A methionine on a beta strand lies amid the binding site of the DUF4912 domain-containing protein from Pelotomaculum, its flexible, hydrophobic side chain accompanied by an isoleucine and several tyrosines.

Target sequence: MIPPVGLPSGYFENRLILMAQSPRVLYTYWELSPGQKVALAEKSTLKLRLNKVGNGTCRVCDIDPNTNNYYFDGVDPGTLYSCDLSAIDSNGDFYPFISSNTVMSPREKPEGEAGFSSADLISP

Starting minibinder, 68 residues: SSKKKELLDRFIQIFKPLIKKGGSSDEFLKVFQRFAKYASKILDDREDFEEFLNIIQEFYLEYFYYKQ

This is the structural model for those sequences.
């Protein structure tokens, strides 16, 4: 199959990455092509949706297409999440166009519990 | 698989100086953003890319959350 003709020079891969920063905070990062940014600015509000795997969408956030990251505060520890970028058209219909990887938020641990030490990364 | 191992080694080489200087979570995320973009061009298999992200995720949590 021949790929679509007419993509802008300097085309970027569209990616949405989800990462846990802490047990109750997730971080997401995305790359949109310049053409997608223009299209989204003309037609609809860009939505970022947080999903609990198996339970569906638990949060919907409005985001500016000129940004490239977002923090989800107040998520549940030890829980499997994904997210997606969606546009809403003039009829109000959601159109998800990119999905993230899944991530398990870490469980909260008692202070001082043993685990992987950052000293191992610094040692020669 | 050799591409993934090389990419992880390069990430660790970039990340170690950040750890030594006591870099913040925000500084790590900036390095992560740039490296994730590079990794997405090098790793053409989705499973390899997602595995790489999971490994990076574990390094981040061990340094910034589970204490040094």
């Amino acid at each position: 199959m021949i790929p679509p003709v007419g993509l802008p020079s300097g085309y970027f891969e569209n990616r949405l990455i989800l990462m846990a920063q802490s047990p109750r905070v997730l971080y997401t990062y995305w790359e949109l092509s310049p053409g997608q940014k223009v299209a989204l600015a003309e037609k609809s509000t860009l939505k970022l949706r947080l999903n609990k795997v198996g339970n569906g969408t638990c949060r919907v956030c409005d985001i500016d297409p000129n940004t490239n990251n977002y923090y989800f505060d107040g998520v549940d520890p030890g829980t499997l999440y994904s997210c997606d970028l969606s546009a809403i058209d003039s009829n109000g219909d959601f159109y998800p166009f990119i999905s993230s990887n899944t991530v398990m938020s870490p469980r909260e641990k008692p202070e001082g519990e043993a685990g992987f030490s950052s000293a191992d990364l610094i040692s020669p | 698989s050799s591409k993934k191992k090389e990419l992880l080694d390069r990430f660790i080489q970039i990340f170690k100086p950040l750890i030594k200087k006591g870099g913040s979570s925000d500084e790590f995320l900036k390095v992560f953003q740039r490296f994730a973009k590079y990794a997405s061009k090098i790793l053409d298999d989705r499973e390899d890319f997602e595995e790489f992200l999971n490994i990076i995720q574990e390094f981040y949590l061990e340094y910034f959350y589970y204490k040094q």

That methionine is the target's M19, and the starting binder meets the site with helices 2 and 3. None of these binders has been made or assayed, so every structure and binding effect is computed. Each variant is compared with the parent, meaning the best design so far, and swap positions always refer to the binder.

What follows from F to Y at position 28 together with K to P at position 67? The binder's F28, in helix 2, rests on the target's M19, while K67, in the tail, grazes the target's F116 and S118.

Prediction: Affinity is expected to stay about the same, and the parent is kept. The variant cannot be placed reliably on the target, so its contacts offer no explanation.

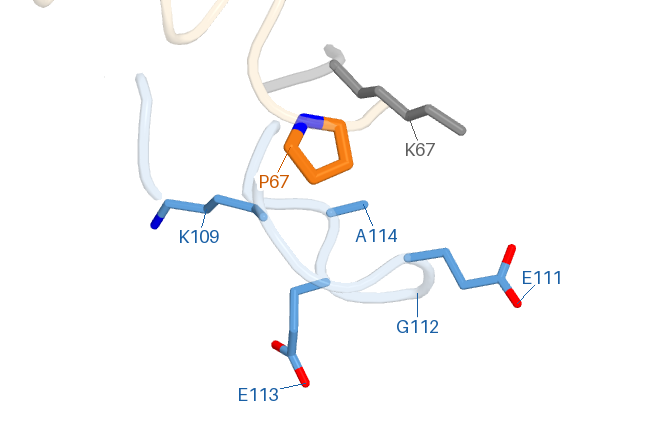
K to P at position 67, with the old side chain in gray, the new one in orange and the target's K109, E111 and E113 in blue. In every panel, a dashed line is a polar contact in that particular model; only those that persist from model to model count as bonds in the text.

How does F to L at position 15 fare? The binder's F15 sits in helix 1 and has no lasting contact with the target.

Prediction: This swap is expected to enhance affinity, and the variant becomes the parent. Leucine makes no lasting contact either, so the interface does not explain the gain. A smaller hydrophobic side chain may alter how the binder's helices settle together.

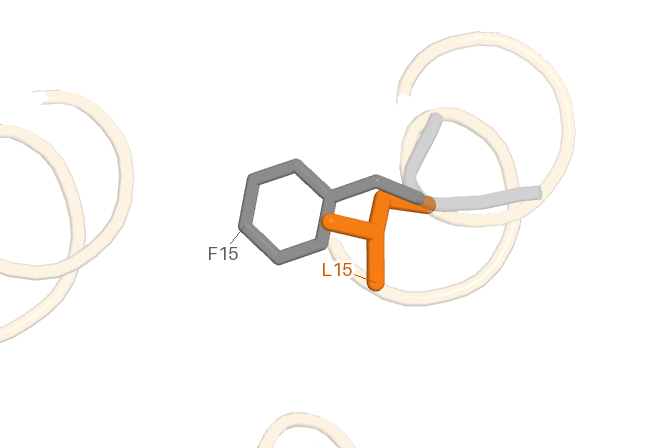
F to L at position 15, with the old binder overlaid on the new pose and no target residue near enough to draw.

What about F to S at position 32 with L to E at position 43? In helix 2, the binder's F32 lies against the target's I17 and M19, whereas its loop residue L43 has no regular partner on the target.

Prediction: The pair is expected to reduce affinity sharply and is dropped. No dependable pose emerges. Both swaps replace hydrophobic side chains with polar ones, which could uncover the target's hydrophobic patch or unsettle the binder's fold, but their effects cannot be separated.

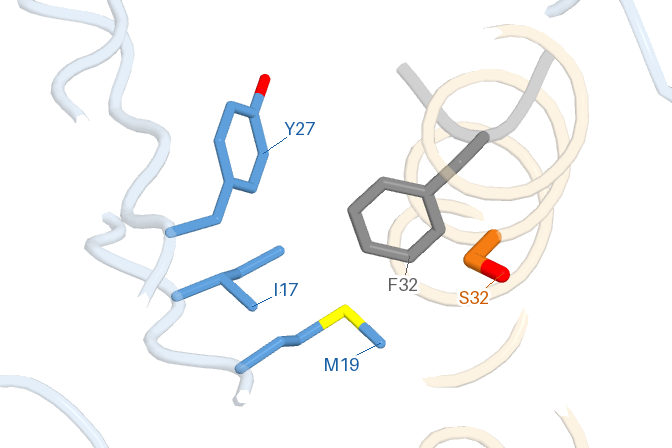
F to S at position 32, beside the target's I17, M19 and Y27.

What happens with L to F at position 29 and A to S at position 36, both in helix 2? The binder's L29 contacts the target's M19 and Y27, and A36 just brushes the target's I17 and Y29.

Prediction: Together they are expected to enhance affinity, and both are carried forward. The phenylalanine spans the target's M19, A20, Q21 and Y27, and the serine meets M19. As the binder shifts, its Q33 moves a hydrogen bond from the target's Y27 to Y71, and its K37 bonds to Y27 instead. The broad ring probably covers this strand surface better, though the serine may share the credit.

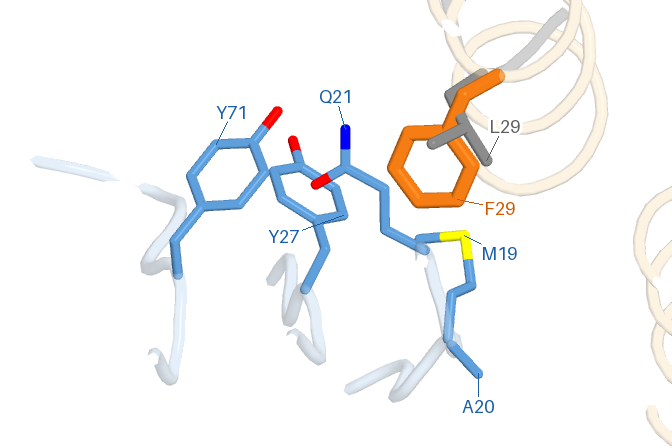
L to F at position 29 among the target's M19, A20, Q21, Y27 and Y71, with the old binder overlaid on the new pose.

Where does F to M at position 29 lead? The parent's ring here covers the target's M19, A20, Q21 and Y27.

Prediction: A large reduction in affinity is expected, so phenylalanine stays. Methionine reaches only the target's M19 and Y27, as leucine did, and in the shifted pose the binder's S36 loses M19. Hydrophobic character alone seems insufficient, and the width and rigidity of a ring probably matter.

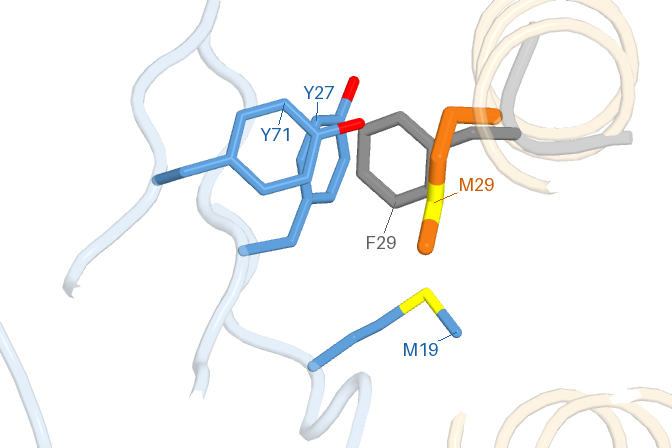
F to M at position 29 near the target's M19, Y27 and Y71, with the old binder overlaid on the new pose.

What is the effect of L to W at position 61? The binder's L61, in helix 3, touches the target's A20 and P106.

Prediction: Expected affinity hardly moves, and the parent stands. Tryptophan adds the target's Q21 and S22, but the pose adjusts and the binder's F29 loses the target's A20. Gains in one place may be offset in another.

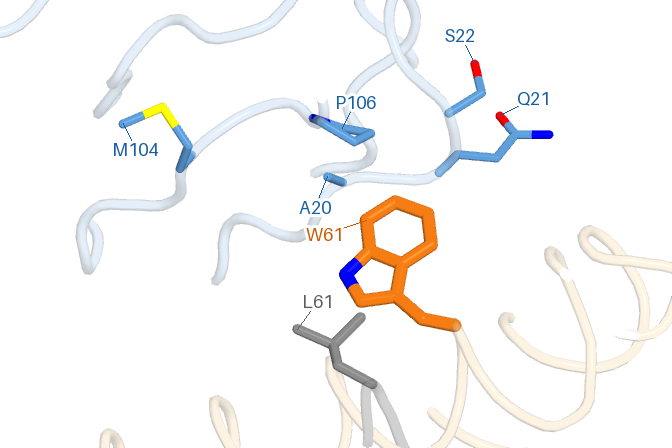
L to W at position 61, with the target's A20, Q21, S22, M104 and P106.

How does S to K at position 36 play out? The binder's small S36 sits against the target's M19.

Prediction: Lysine is expected to reduce affinity greatly and is not kept. The variant has no reliable pose. A long, charged side chain probably fits poorly where helix 2 runs close to a hydrophobic surface.

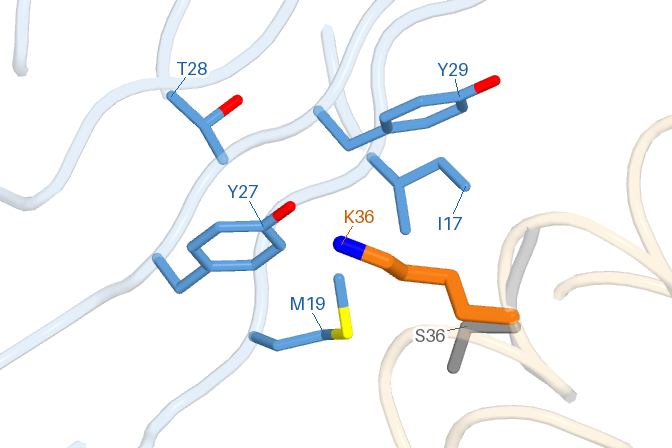
S to K at position 36 near the target's I17, M19, Y27 and Y29, with the variant overlaid on the parent's pose.

What comes of F to A at position 49 plus K to R at position 67? The binder's F49, in helix 3, leans on the target's I17, and its K67 has no persistent contact in this parent.

Prediction: These swaps are expected to reduce affinity, leaving the parent in place. In a shifted pose, alanine loses the target's I17, and arginine only skims the target's K109 and S118. Lost hydrophobic cover is a plausible cause, although neither swap is tried alone.

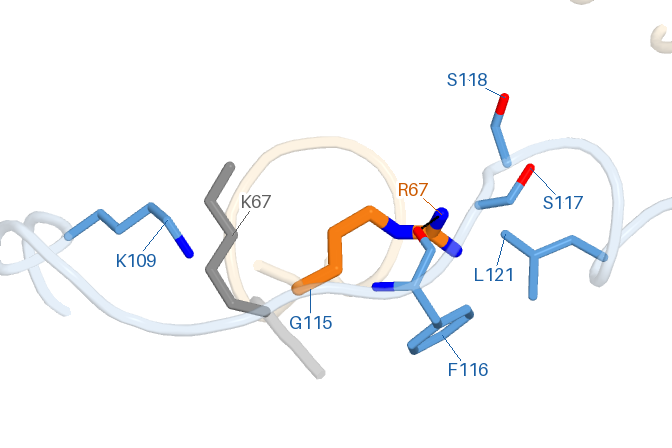
K to R at position 67 near the target's K109, F116 and S118, with the old binder overlaid on the new pose.

What does Y to E at position 60 do? From helix 3, the binder's Y60 lies against the target's Q21 and hydrogen-bonds to its backbone.

Prediction: The expected reduction in affinity is steep, and tyrosine is retained. No trustworthy pose is found. Glutamate is shorter, charged and ringless, so it probably cannot reproduce tyrosine's combination of packing and hydrogen bonding.

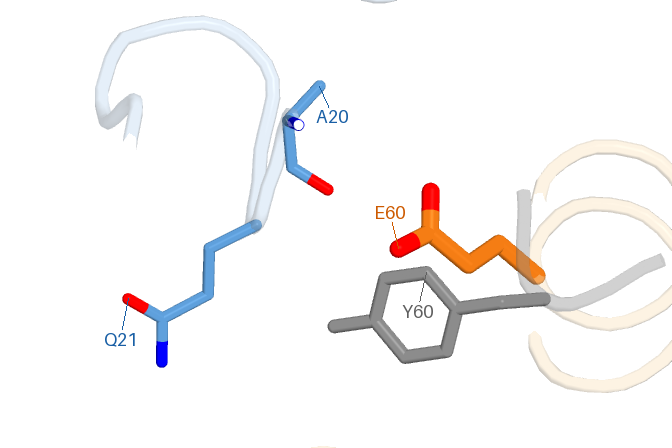
Y to E at position 60 beside the target's A20 and Q21, with the variant overlaid on the parent's pose.

How do S to L at position 36 and S to Y at position 40 fare together? Along helix 2, the binder's S36 touches the target's M19, and the backbone of its S40 hydrogen-bonds to the target's R15.

Prediction: The combination is expected to reduce affinity, so both serines remain. Leucine contacts the target's I17, M19 and Y29, and tyrosine the target's R15, Y29 and E31. However, the binder's F29 loses M19 and its Q57 loses the target's A20. The added bulk may prop the binder away from more useful contacts.

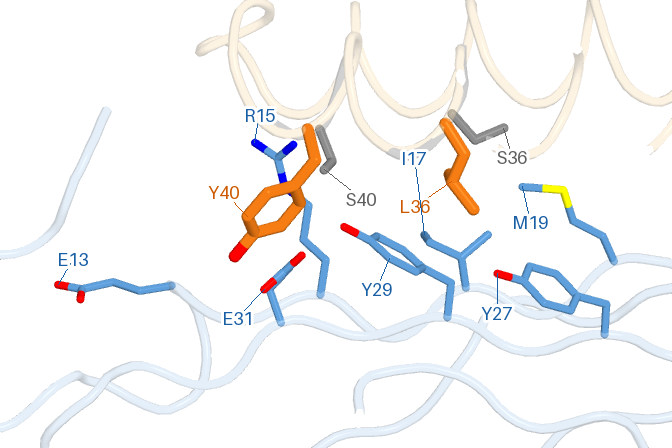
S to Y at position 40 and S to L at position 36 near the target's R15, I17, M19, Y29 and E31, with the old binder overlaid on the new pose.

What if L to W at position 61 is paired with Y to S at position 65? In helix 3, the binder's L61 meets the target's A20 and P106, and its Y65 rests on the target's S22, P23 and P106.

Prediction: This pairing is expected to reduce affinity severely and is set aside. The binder shifts, with tryptophan on the target's M104 and P106 and serine scarcely reaching the target's K109. Since tryptophan alone changes little, the likelier cause is the loss of the ring at 65, a good shape for packing against prolines.

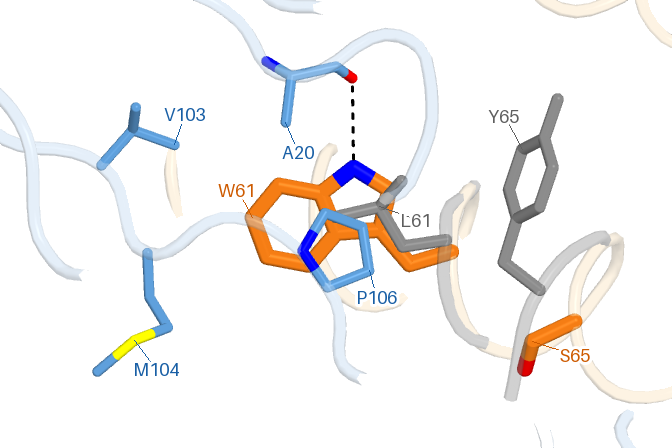
L to W at position 61 and Y to S at position 65 near the target's A20, V103, M104 and P106, with the old binder overlaid on the new pose.

What results from D to K at position 44? The binder's D44, in the loop between helices 2 and 3, makes no consistent target contact.

Prediction: Enhanced affinity is expected, and lysine joins the parent. It only grazes the target's R15, while the binder's K37 loses its hydrogen bond to the target's Y27. These contacts do not account for the gain.

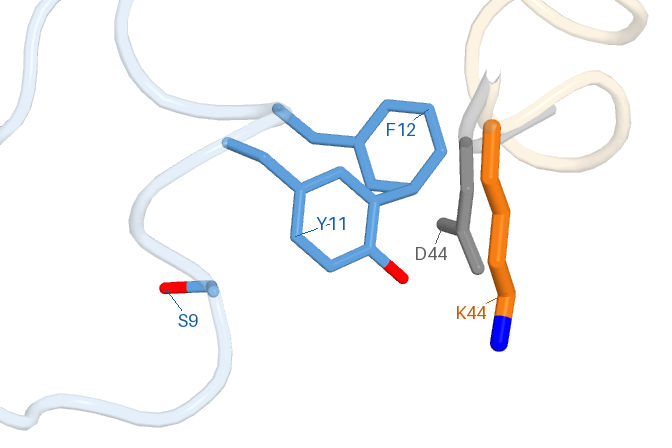
D to K at position 44, with the target's S9, Y11 and F12.

What about F to M at position 32 alongside L to N at position 61? In this parent, F32 touches the target's M19 and L61 the target's P106.

Prediction: The two swaps are expected to enhance affinity, and both are adopted. Methionine makes only glancing contact with M19, and asparagine keeps P106. With a shift in pose, the binder's S36 gains the target's I17, and its Y66 settles against the target's R107 and hydrogen-bonds to that residue's backbone. The benefit may come from this reseating, but cannot be assigned to either swap.

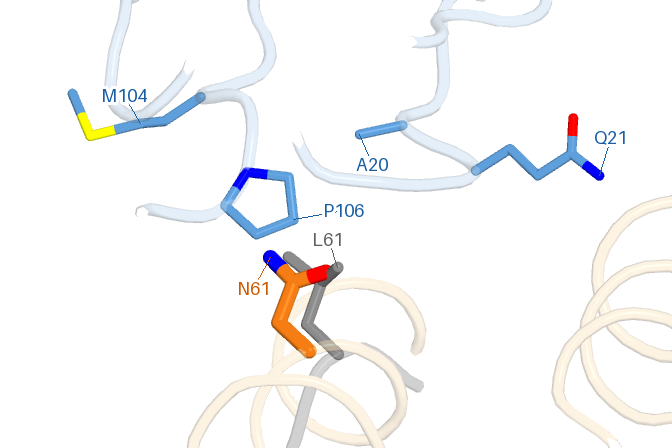
L to N at position 61, with the target's A20, Q21, M104 and P106.

How does Y to F at position 65 turn out? The binder's Y65 now hydrogen-bonds to the backbone of the target's Q21, besides lying on S22, P23 and P106.

Prediction: Little change in affinity is expected, and the parent keeps tyrosine. Phenylalanine loses the hydrogen bond but preserves the packing, which suggests that the ring matters more than the hydroxyl.

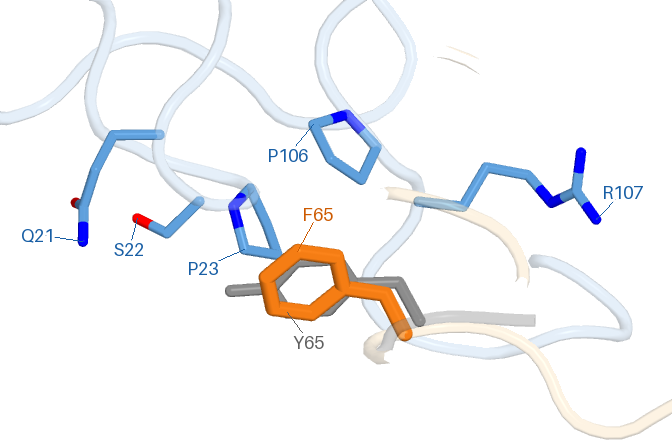
Y to F at position 65, with the target's Q21, S22, P23, P106 and R107.

What follows from G to I at position 23? The binder's G23 lies in the loop before helix 2, without a stable target contact.

Prediction: The swap is expected to leave affinity much as it is and is not taken up. The pose shifts, but isoleucine likewise finds no lasting partner.

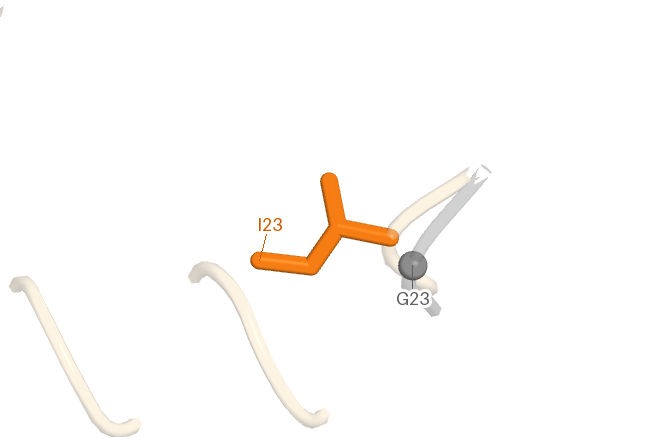
G to I at position 23, with no target residue near enough to draw.

What does D to E at position 26 bring? The binder's D26, early in helix 2, lightly brushes the target's Q21.

Prediction: Affinity is expected to be similar, so the parent is unchanged. The pose moves and glutamate holds no regular contact. A swap that preserves charge at the rim of the interface probably has little to alter.

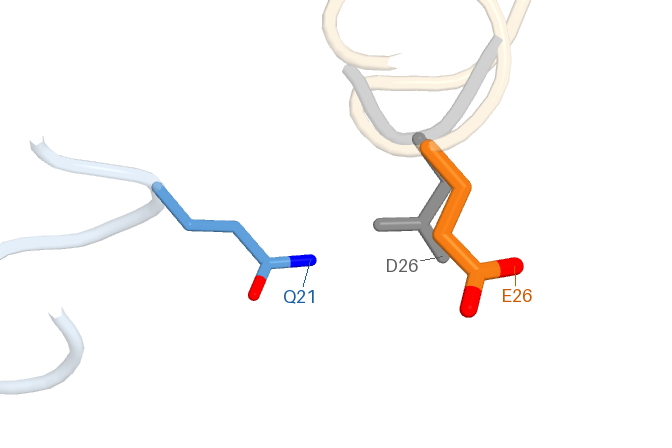
D to E at position 26, with the target's Q21.

The best design overall carries F to L at position 15, L to F at 29, F to M at 32, A to S at 36, D to K at 44 and L to N at 61. Together these swaps are expected to enhance affinity greatly over the start, and the interface is modelled with confidence.

Final sequence: SSKKKELLDRFIQILKPLIKKGGSSDEFFKVMQRFSKYASKILKDREDFEEFLNIIQEFYNEYFYYKQ

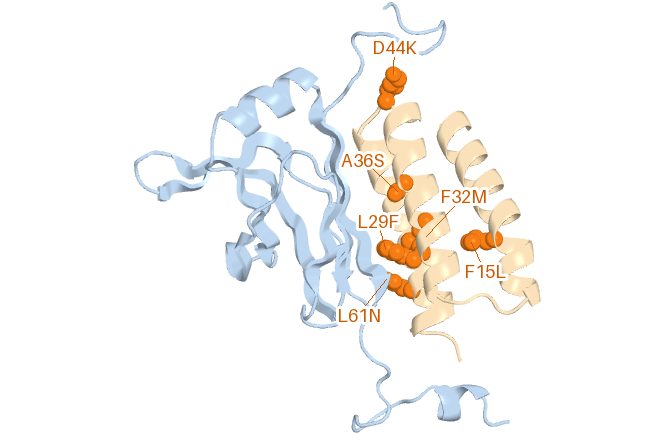
The whole final complex, with the target in pale blue, the binder in pale orange and the side chains that differ from the start as orange spheres.

Against this target, the predictions favor well-placed aromatic rings: phenylalanine at binder position 29 across the target's M19, A20, Q21 and Y27, tyrosine at 60 against the target's Q21, and either ring at 65 against the target's P23 and P106. Phenylalanine at 49, on the target's I17, probably helps too. Polar contacts surround these in the final model, with the binder's Q33 bonded to the target's Y71, its Q57 and Y66 to the target's backbone at A20 and R107, and its K41 in a salt bridge with the target's E31, though no variant probes those binder positions.

The predictions also favor small side chains at binder positions 36 and 40, along with leucine at 15 and lysine at 44, whose benefits the contacts leave unexplained. Methionine at 32 and asparagine at 61 are favored as a pair. They argue against giving up the rings at 29, 60 or 65, placing lysine at 36, enlarging 36 and 40 together, or making both 32 and 43 polar.